The target was the HTH araC/xylS-type domain of NimR, an HTH-type transcriptional regulator from Escherichia coli.

Target sequence: PKIRTMVEMMAKGPVEWGALGQWAGFFAMSERNLARLIVKETGLSFRQWRQQLQLIMALQGLVKGDTVQKVAHTLGYDSTTAFITMFKKGLGQTPGRYIAR

Starting nanobody (VHH), numbered sequentially along the chain: QVQLVESGGGSVQAGGSLRLSCAASGKDIILALMGWFRQAPGKEREGVAALNTLLGTTYYADSVKGRFTVSLDNAKNTVYLQMNSLKPEDTALYYCAAAILFTNNALRESFYDYWGQGTQVTVSA

The predicted pose of the binder on its target:
């Protein structure tokens, strides 16, 4: 429920990638308890989980035909280069090559 | 709204093979996990196999390792379950399931958001 709420709220906002503390405040929980819940339910740390969600949302935009630049901006990256670096680190290829294959 | 449609079920003799298919349709949603569950008569539904659609990581129940293979055709948005060396104990209603959340606990049904209607697999001795 709480994790699903986070996904739904992130998908609605153009640039709303909250830190763990912001989400903990939203749910009236301590950061420690929210972090523990995320690991218990997903097997991933908050950072790992958020990164995979960013990759899913990036791919969703790219498959729909959005430019790499638009996707980076929607996810809140200051530069397209920073987004490409994150994407390549996460999926092993640049966004352009990943989509082409 | 995501719809999952299974196909490929049927009857086969022990030692035989079947391939199940699950086609996913729906607007603008990427499914992070796709998996197969089964429920034999009088038993609880159990996870069989699952796949992380982004990383390609696969998960299998111990009872099917080496015999079943899960795979994904990204172009068709379709997940497959290749079932080889089938045993009577594999007889069950097989469900396709999908989730929008990432989890390493990929064989736990509580993480799955969308479910198909199921397809019957019957393995006779």
């Amino acid at each position: 429920p709480k994790i699903r709420t986070m996904v739904e709220m992130m998908a609605k906002g153009p640039v709303e990638w909250g830190a763990l503390g912001q989400w903990a405040g939203f749910f009236a929980m301590s950061e420690r308890n929210l972090a523990r819940l995320i690991v218990k339910e997903t097997g991933l740390s908050f950072r790992q989980w958020r990164q995979q969600l960013q990759l899913i949302m990036a791919l969703q935009g790219l498959v729909k035909g959005d430019t790499v630049q638009k996707v980076a901006h929607t996810l809140g990256y200051d530069s397209t280069t920073a987004f490409i670096t994150m994407f390549k680190k996460g999926l092993g290829q640049t966004p352009g090559r990943y989509i082409a294959r | 709204q995501v719809q999952l449609v299974e196909s490929g079920g049927g009857s086969v003799q022990a030692g035989g093979s079947l391939r199940l298919s699950c086609a996913a349709s729906g607007k603008d949603i990427i499914l992070a996990l796709m998996g197969w569950f089964r429920q034999a008569p009088g038993k609880e539904r159990e996870g069989v196999a699952a796949l992380n659609t982004l990383l390609g990581t696969t998960y299998y129940a111990d009872s099917v390792k080496g015999r079943f293979t899960v795979s994904l055709d990204n172009a068709k948005n379709t997940v497959y379950l290749q079932m080889n060396s089938l045993k009577p104990e594999d007889t069950a209603l097989y469900y396709c399931a999908a989730a929008i959340l990432f989890t390493n606990n990929a064989l736990r049904e509580s993480f799955y958001d969308y479910w198909g209607q199921g397809t019957q697999v019957t393995v006779s001795a």

Every structure and outcome here was computed, and none rests on a measurement of binding.

## Trial 1: I100H

The swap I100H, in the binder's CDR3, was inferior to the starting design by the score. It replaced a branched hydrocarbon with a polar ring. Neither version could be placed reliably on the target, so no contact explained the drop. The starting sequence remained the working design.

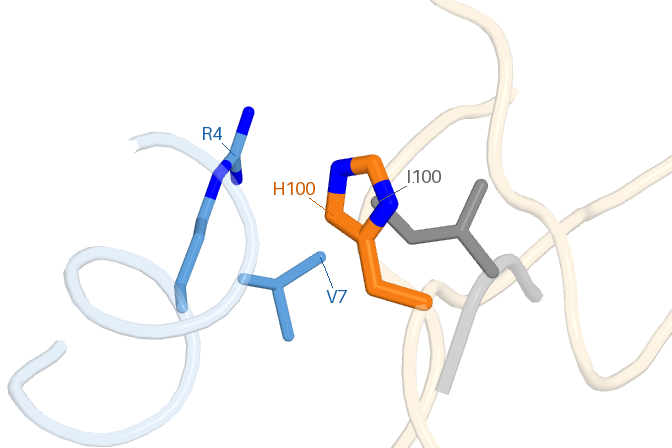
I100H near target R4 and V7, with the old side chain in gray, the new one in orange and target residues in blue. Each close-up shows one of several predicted models, with close polar atoms joined by dashes; only those that persist from model to model count as bonds in the text.

## Trial 2: F111Y

F111Y, also in CDR3, was predicted to be tolerated, with no real gain. Tyrosine kept the aromatic ring and added a hydroxyl, but the binding mode stayed uncertain, which left little to learn about the position. F111 was retained.

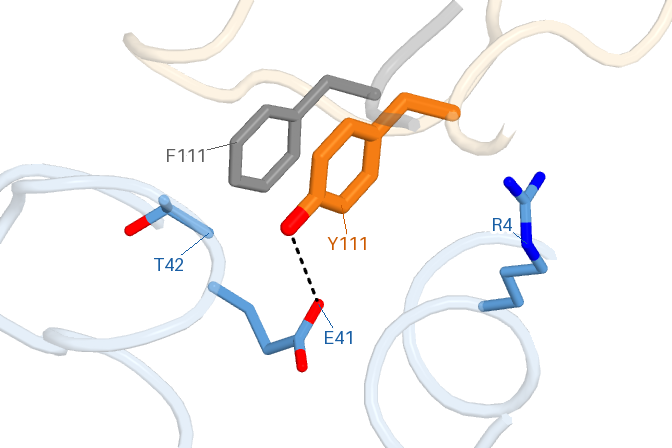
F111Y with target R4, E41 and T42.

## Trial 3: F102M

The score was essentially unchanged by F102M. This CDR3 swap traded a rigid ring for a flexible, sulfur-containing chain. Neither hydrophobic residue gave a dependable model of the complex, and the working design stayed as it was.

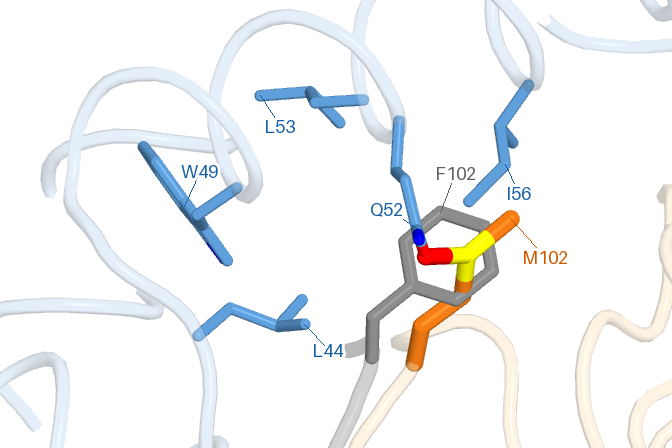
F102M with target L44, W49, Q52, L53 and I56.

## Trial 4: F102Y

At the same position, F102Y was predicted to be advantageous. The binder, previously without a settled placement, now had one: Y102 packed against target L44 and Q52, and its backbone formed a hydrogen bond to Q52.

That bond did not involve the new hydroxyl. A ring with a polar edge may simply have suited a site shared by a leucine and a glutamine. F102Y entered the working design.

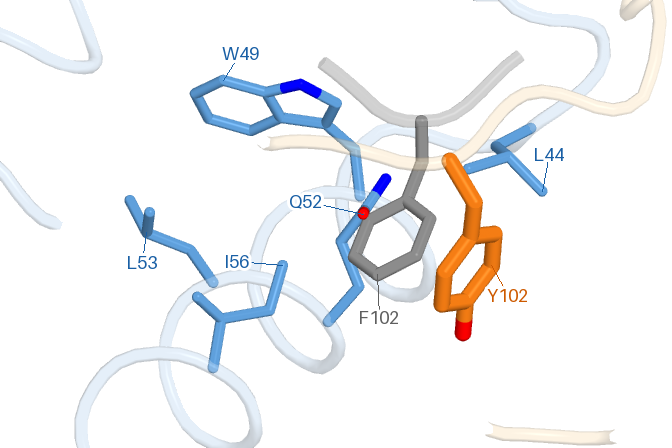
F102Y with target L44, W49, Q52, L53 and I56.

## Trial 5: N104L

N104L, in CDR3, was far inferior by the score. Binder N104 had gripped a target loop and the helix end before it, making a backbone-to-backbone hydrogen bond with T42 while its side chain lay against G43 and hydrogen-bonded to that residue's backbone.

Leucine is similar in size but has no amide to make the side-chain bond, which may be why the model lost its defined binding mode. N104 stayed.

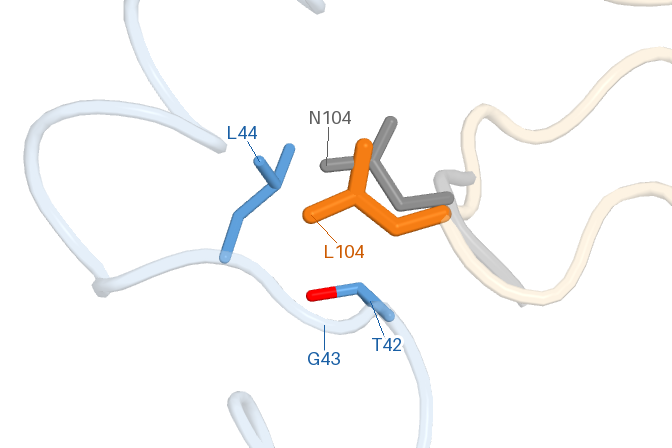
N104L with target T42, G43 and L44.

## Trial 6: L55P

The CDR2 swap L55P was predicted to be severely damaging. Binder L55 had rested against target L91, a nonpolar pairing of two leucines, and with proline the complex could no longer be modelled reliably. Proline both shortens the side chain and restricts the backbone, so lost packing or a distorted loop could have been responsible. The swap was discarded.

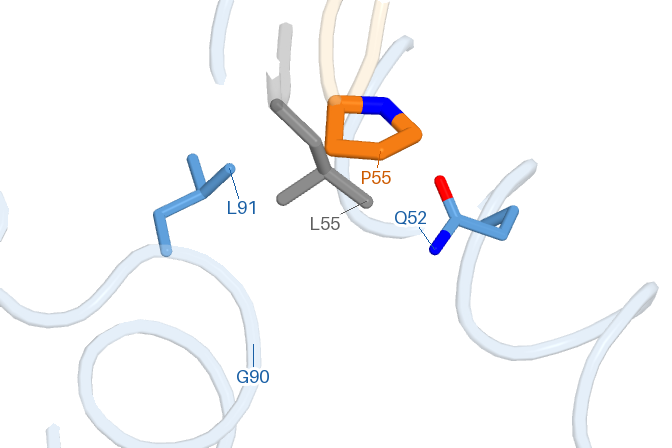
L55P with target Q52, G90 and L91.

## Trial 7: D113Y

D113Y, in CDR3, proved superior by the score. Binder D113 had formed a salt bridge with target R4, whereas Y113 packed against E8 and A11, farther along the same helix. Binder I100 gained contact with A11, and L101 exchanged target V7 for M10. Binder N105 lost a hydrogen bond to the backbone of target K40 and gained a backbone-to-backbone bond with T42.

An exposed salt bridge often contributes little, because water competes for both charges. Covering the helix with a broad ring, and removing a negative charge near E8, may have been worth more. D113Y was carried forward.

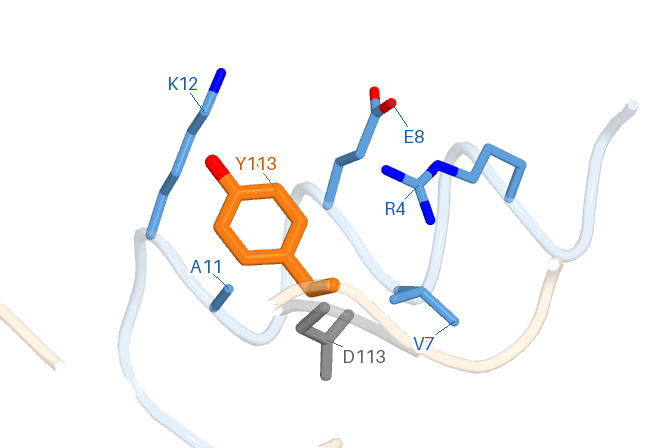
D113Y with target R4, V7, E8, A11 and K12, the old binder laid onto the new pose.

## Trial 8: Y102F

Reverting position 102 with Y102F was predicted to be strongly damaging. Binder Y102 had packed on target L44 and Q52 and bonded to Q52 through its backbone, but phenylalanine left the binder's placement uncertain again. Even with Y113 present, the hydroxyl appeared to matter, so Y102 was kept.

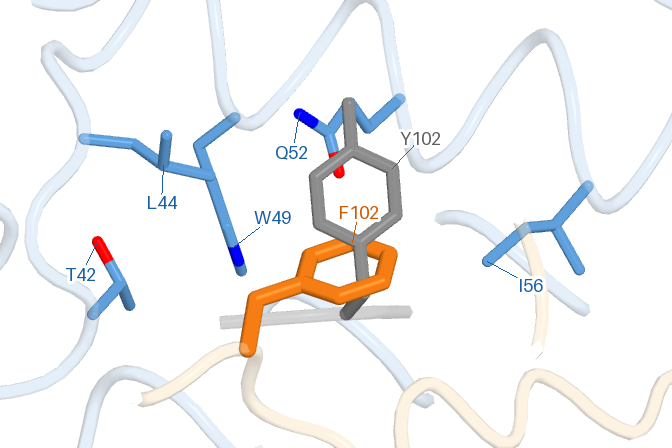
Y102F with target T42, L44, W49, Q52 and I56.

## Trial 9: L101F

With L101F, in CDR3, the binder was superior to the working design by the score. L101 had touched target M10, W49, Q52 and L53. F101 kept M10 and W49, gave up the other two and reached V7, while binder N105 lost its backbone-to-backbone bond with target T42.

Valine, methionine and tryptophan form a nonpolar patch that a flat aromatic ring plausibly fitted better than leucine did. The quality of the fit seemed to matter more than the number of neighbors. F101 joined Y102 and Y113 in the working design.

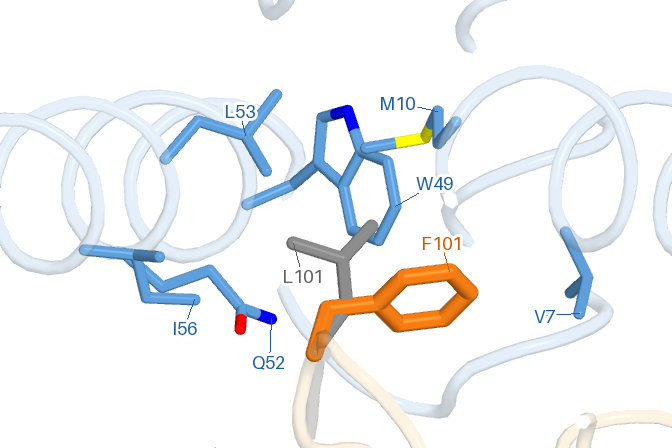
L101F with target V7, M10, W49, Q52, L53 and I56.

## Trial 10: Y102F

Tried again beside F101, Y102F was far inferior by the score. This time the binder adopted a shifted pose. F102 still touched target Q52 but lay against L53 and I56 instead of L44, and the backbone hydrogen bond to Q52 was gone.

The change spread: binder I30 moved from target L59 and Q60 to M57, and I100 lost M10. New contacts from binder I29 to target Q60 and from L54 to Q52 did not compensate. Without a polar edge, the ring may have favored more hydrophobic neighbors and drawn the binder out of register. Y102 stayed.

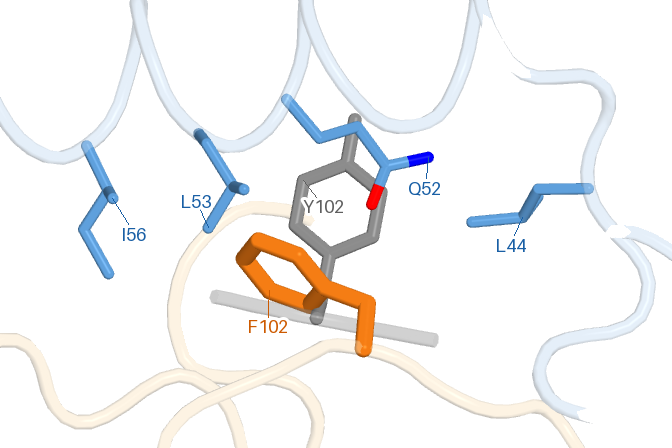
Y102F with target L44, Q52, L53 and I56.

## Trial 11: N104Q

N104Q was predicted to be highly damaging. Glutamine kept the amide and added just one methylene, yet the hydrogen bonds from binder N104 to target T42 and G43 gave way to an unresolved binding mode.

Taken with N104L, this suggested that the site needed both an amide and a short reach, since a backbone partner has little freedom to adjust. The swap was rejected.

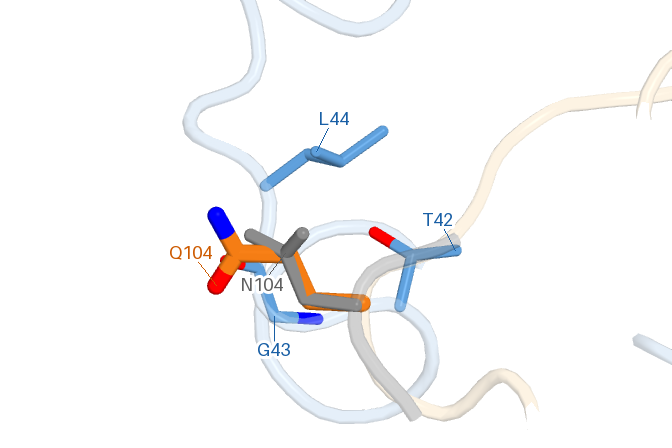
N104Q with target T42, G43 and L44, the variant laid onto the earlier design's pose.

## Trial 12: Y112V

By the score, the CDR3 swap Y112V was markedly inferior. Both residues hydrogen-bonded to target R4 through their backbone, but with valine the pose shifted. Binder I100 left target M10 and A11 for V7, and I30 lost L59. Binder F101 gained target I3, and T103 bonded to the backbone of E41.

The bond to R4 could not account for the decline, so the tyrosine ring may have been supporting the shape of CDR3. Y112 was retained.

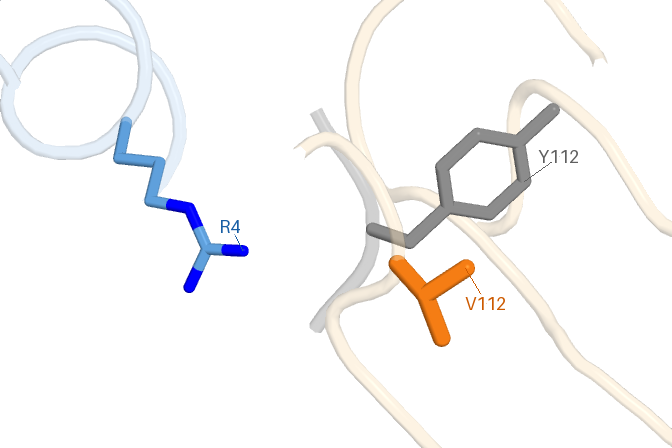
Y112V with target R4.

## Trial 13: Y112M

Y112M was likewise predicted to be very damaging. The backbone bond to target R4 survived again, but binder I100 exchanged target M10 and W17 for V7, and F101 also lost M10.

A longer hydrophobic chain thus served no better than a short one. Both swaps pulled I100 off M10, supporting the inference that tyrosine positioned the loop indirectly. The working design did not change.

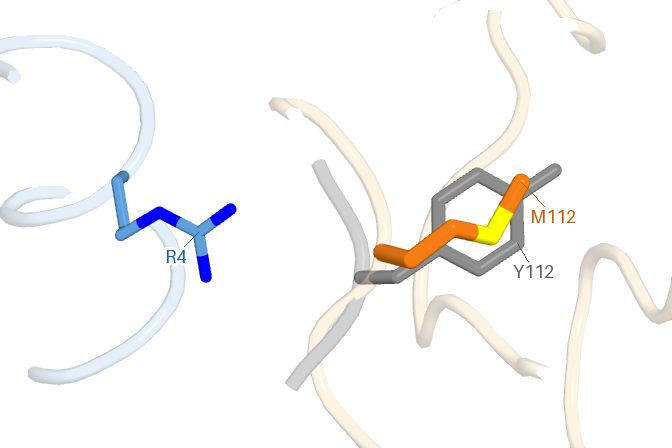
Y112M with target R4.

## Trial 14: N105D

A large drop in the score followed N105D, in CDR3. Binder N105 had hydrogen-bonded to the backbone of target E41, whereas D105 held no lasting contact. The pose moved, with binder I100 losing target M10, A11 and W17 and F101 gaining Q52 and L53.

Aspartate has asparagine's shape but cannot donate a side-chain hydrogen bond to a carbonyl, and its charge may also have been repelled by E41. N105 was kept.

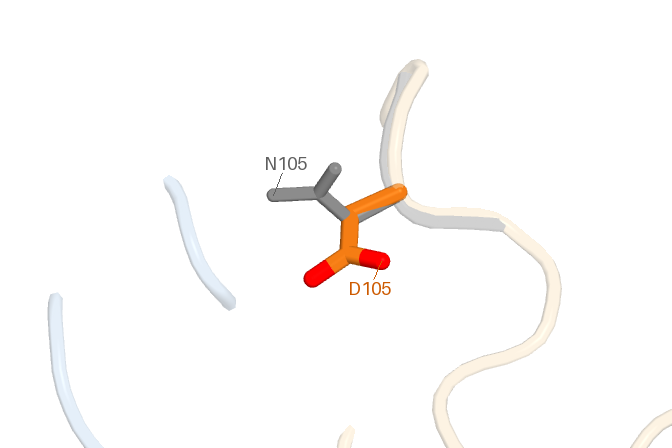
N105D, the old binder laid onto the new pose, with no target residue close enough to be drawn.

## Trial 15: K27L

In CDR1, K27L was predicted to be severely damaging. Binder K27 had no stable contact with the target, yet leucine left the complex without a trustworthy pose. The contacts did not explain this result, though an effect on loop shape or surface charge was possible. K27 remained.

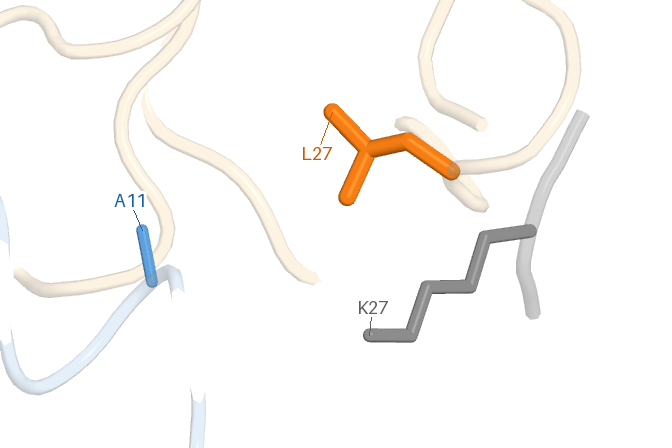
K27L with target A11, the variant laid onto the earlier design's pose.

## Trial 16: I29Y

Another CDR1 swap, I29Y, came out far inferior by the score. Binder I29 had only grazed target Q60, while Y29 packed against A11. Meanwhile, binder I100 lost target M10 and W17, and N105 lost its bond to the E41 backbone.

Target A11 already met binder I100 and Y113, so another large ring there may have crowded CDR3. The swap was not adopted.

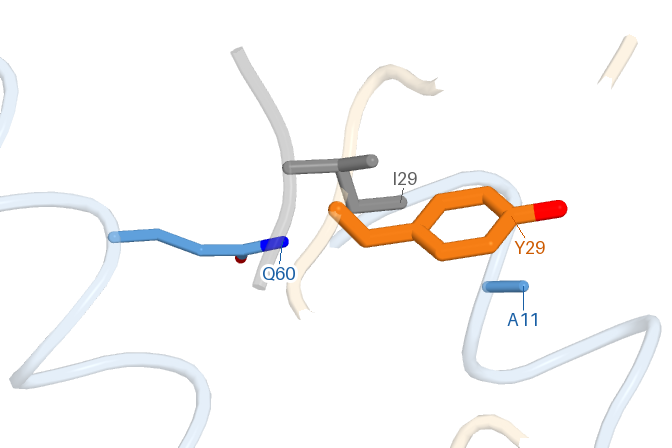
I29Y with target A11 and Q60.

## Trial 17: Y102W

Y102W was predicted to be tolerated, scoring about level with the working design. Like tyrosine, W102 packed on target L44 and Q52 and made the backbone hydrogen bond to Q52. It also reached I56, without evident benefit.

Tyrosine and tryptophan both extend farther than phenylalanine and carry a polar group, so either feature might explain why they suited this site. Y102 stayed in the working design.

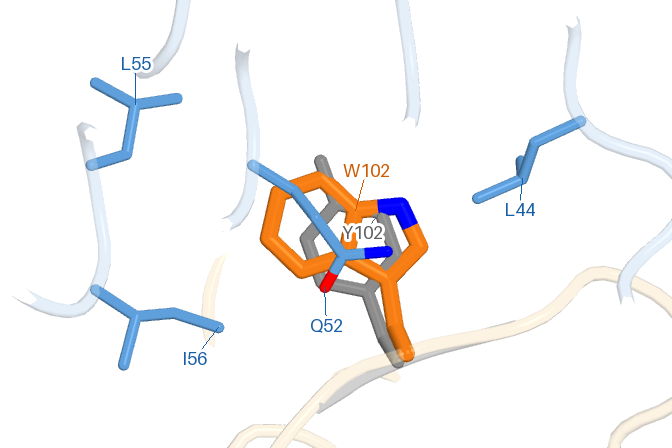
Y102W with target L44, Q52, L55 and I56.

## The resulting design

The best design overall carried F102Y, D113Y and L101F. It was far superior to the start by the score, although its predicted interface was only moderately confident.

Final sequence: QVQLVESGGGSVQAGGSLRLSCAASGKDIILALMGWFRQAPGKEREGVAALNTLLGTTYYADSVKGRFTVSLDNAKNTVYLQMNSLKPEDTALYYCAAAIFYTNNALRESFYYYWGQGTQVTVSA

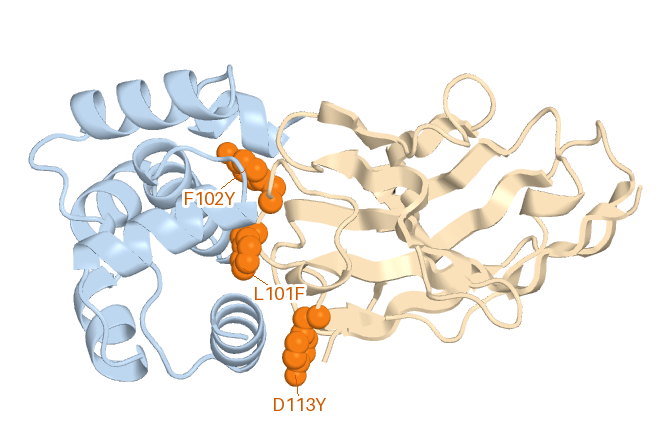
The final complex, with the target in pale blue, the binder in pale orange and the side chains that differ from the start as orange spheres.

## What the target wanted

The predictions favored an interface carried mainly by CDR3. Its nonpolar center placed binder I100 on target M10, A11 and W17, and aromatic F101 on V7, M10 and W49. Binder Y113, preferred over aspartate, covered target V7, E8 and A11, while F111 met I3, E41 and T42. Position 102, against target L44 and Q52, called for a large ring with a polar group, either tyrosine or tryptophan.

Along target E41 to G43, the models favored short, neutral polar side chains able to bond to the backbone: binder T103 and especially the asparagines at 104 and 105. Binder R108 added a salt bridge to target E41, and the backbones of S110 and Y112 bonded to R4. Outside CDR3, binder I30 packed on target I56, L59 and Q60, while L54 touched L59 and bonded through its backbone to Y98.

The predictions argued against phenylalanine at binder position 102, leucine or glutamine at 104, aspartate at 105, valine or methionine at 112, proline at 55, leucine at 27 and tyrosine at 29. Histidine at 100 was also disfavored, though only before a pose had emerged. Among variants that kept a defined pose, every damaging swap took I100 off target M10, so the predictions favored preserving that packing over adding contacts elsewhere.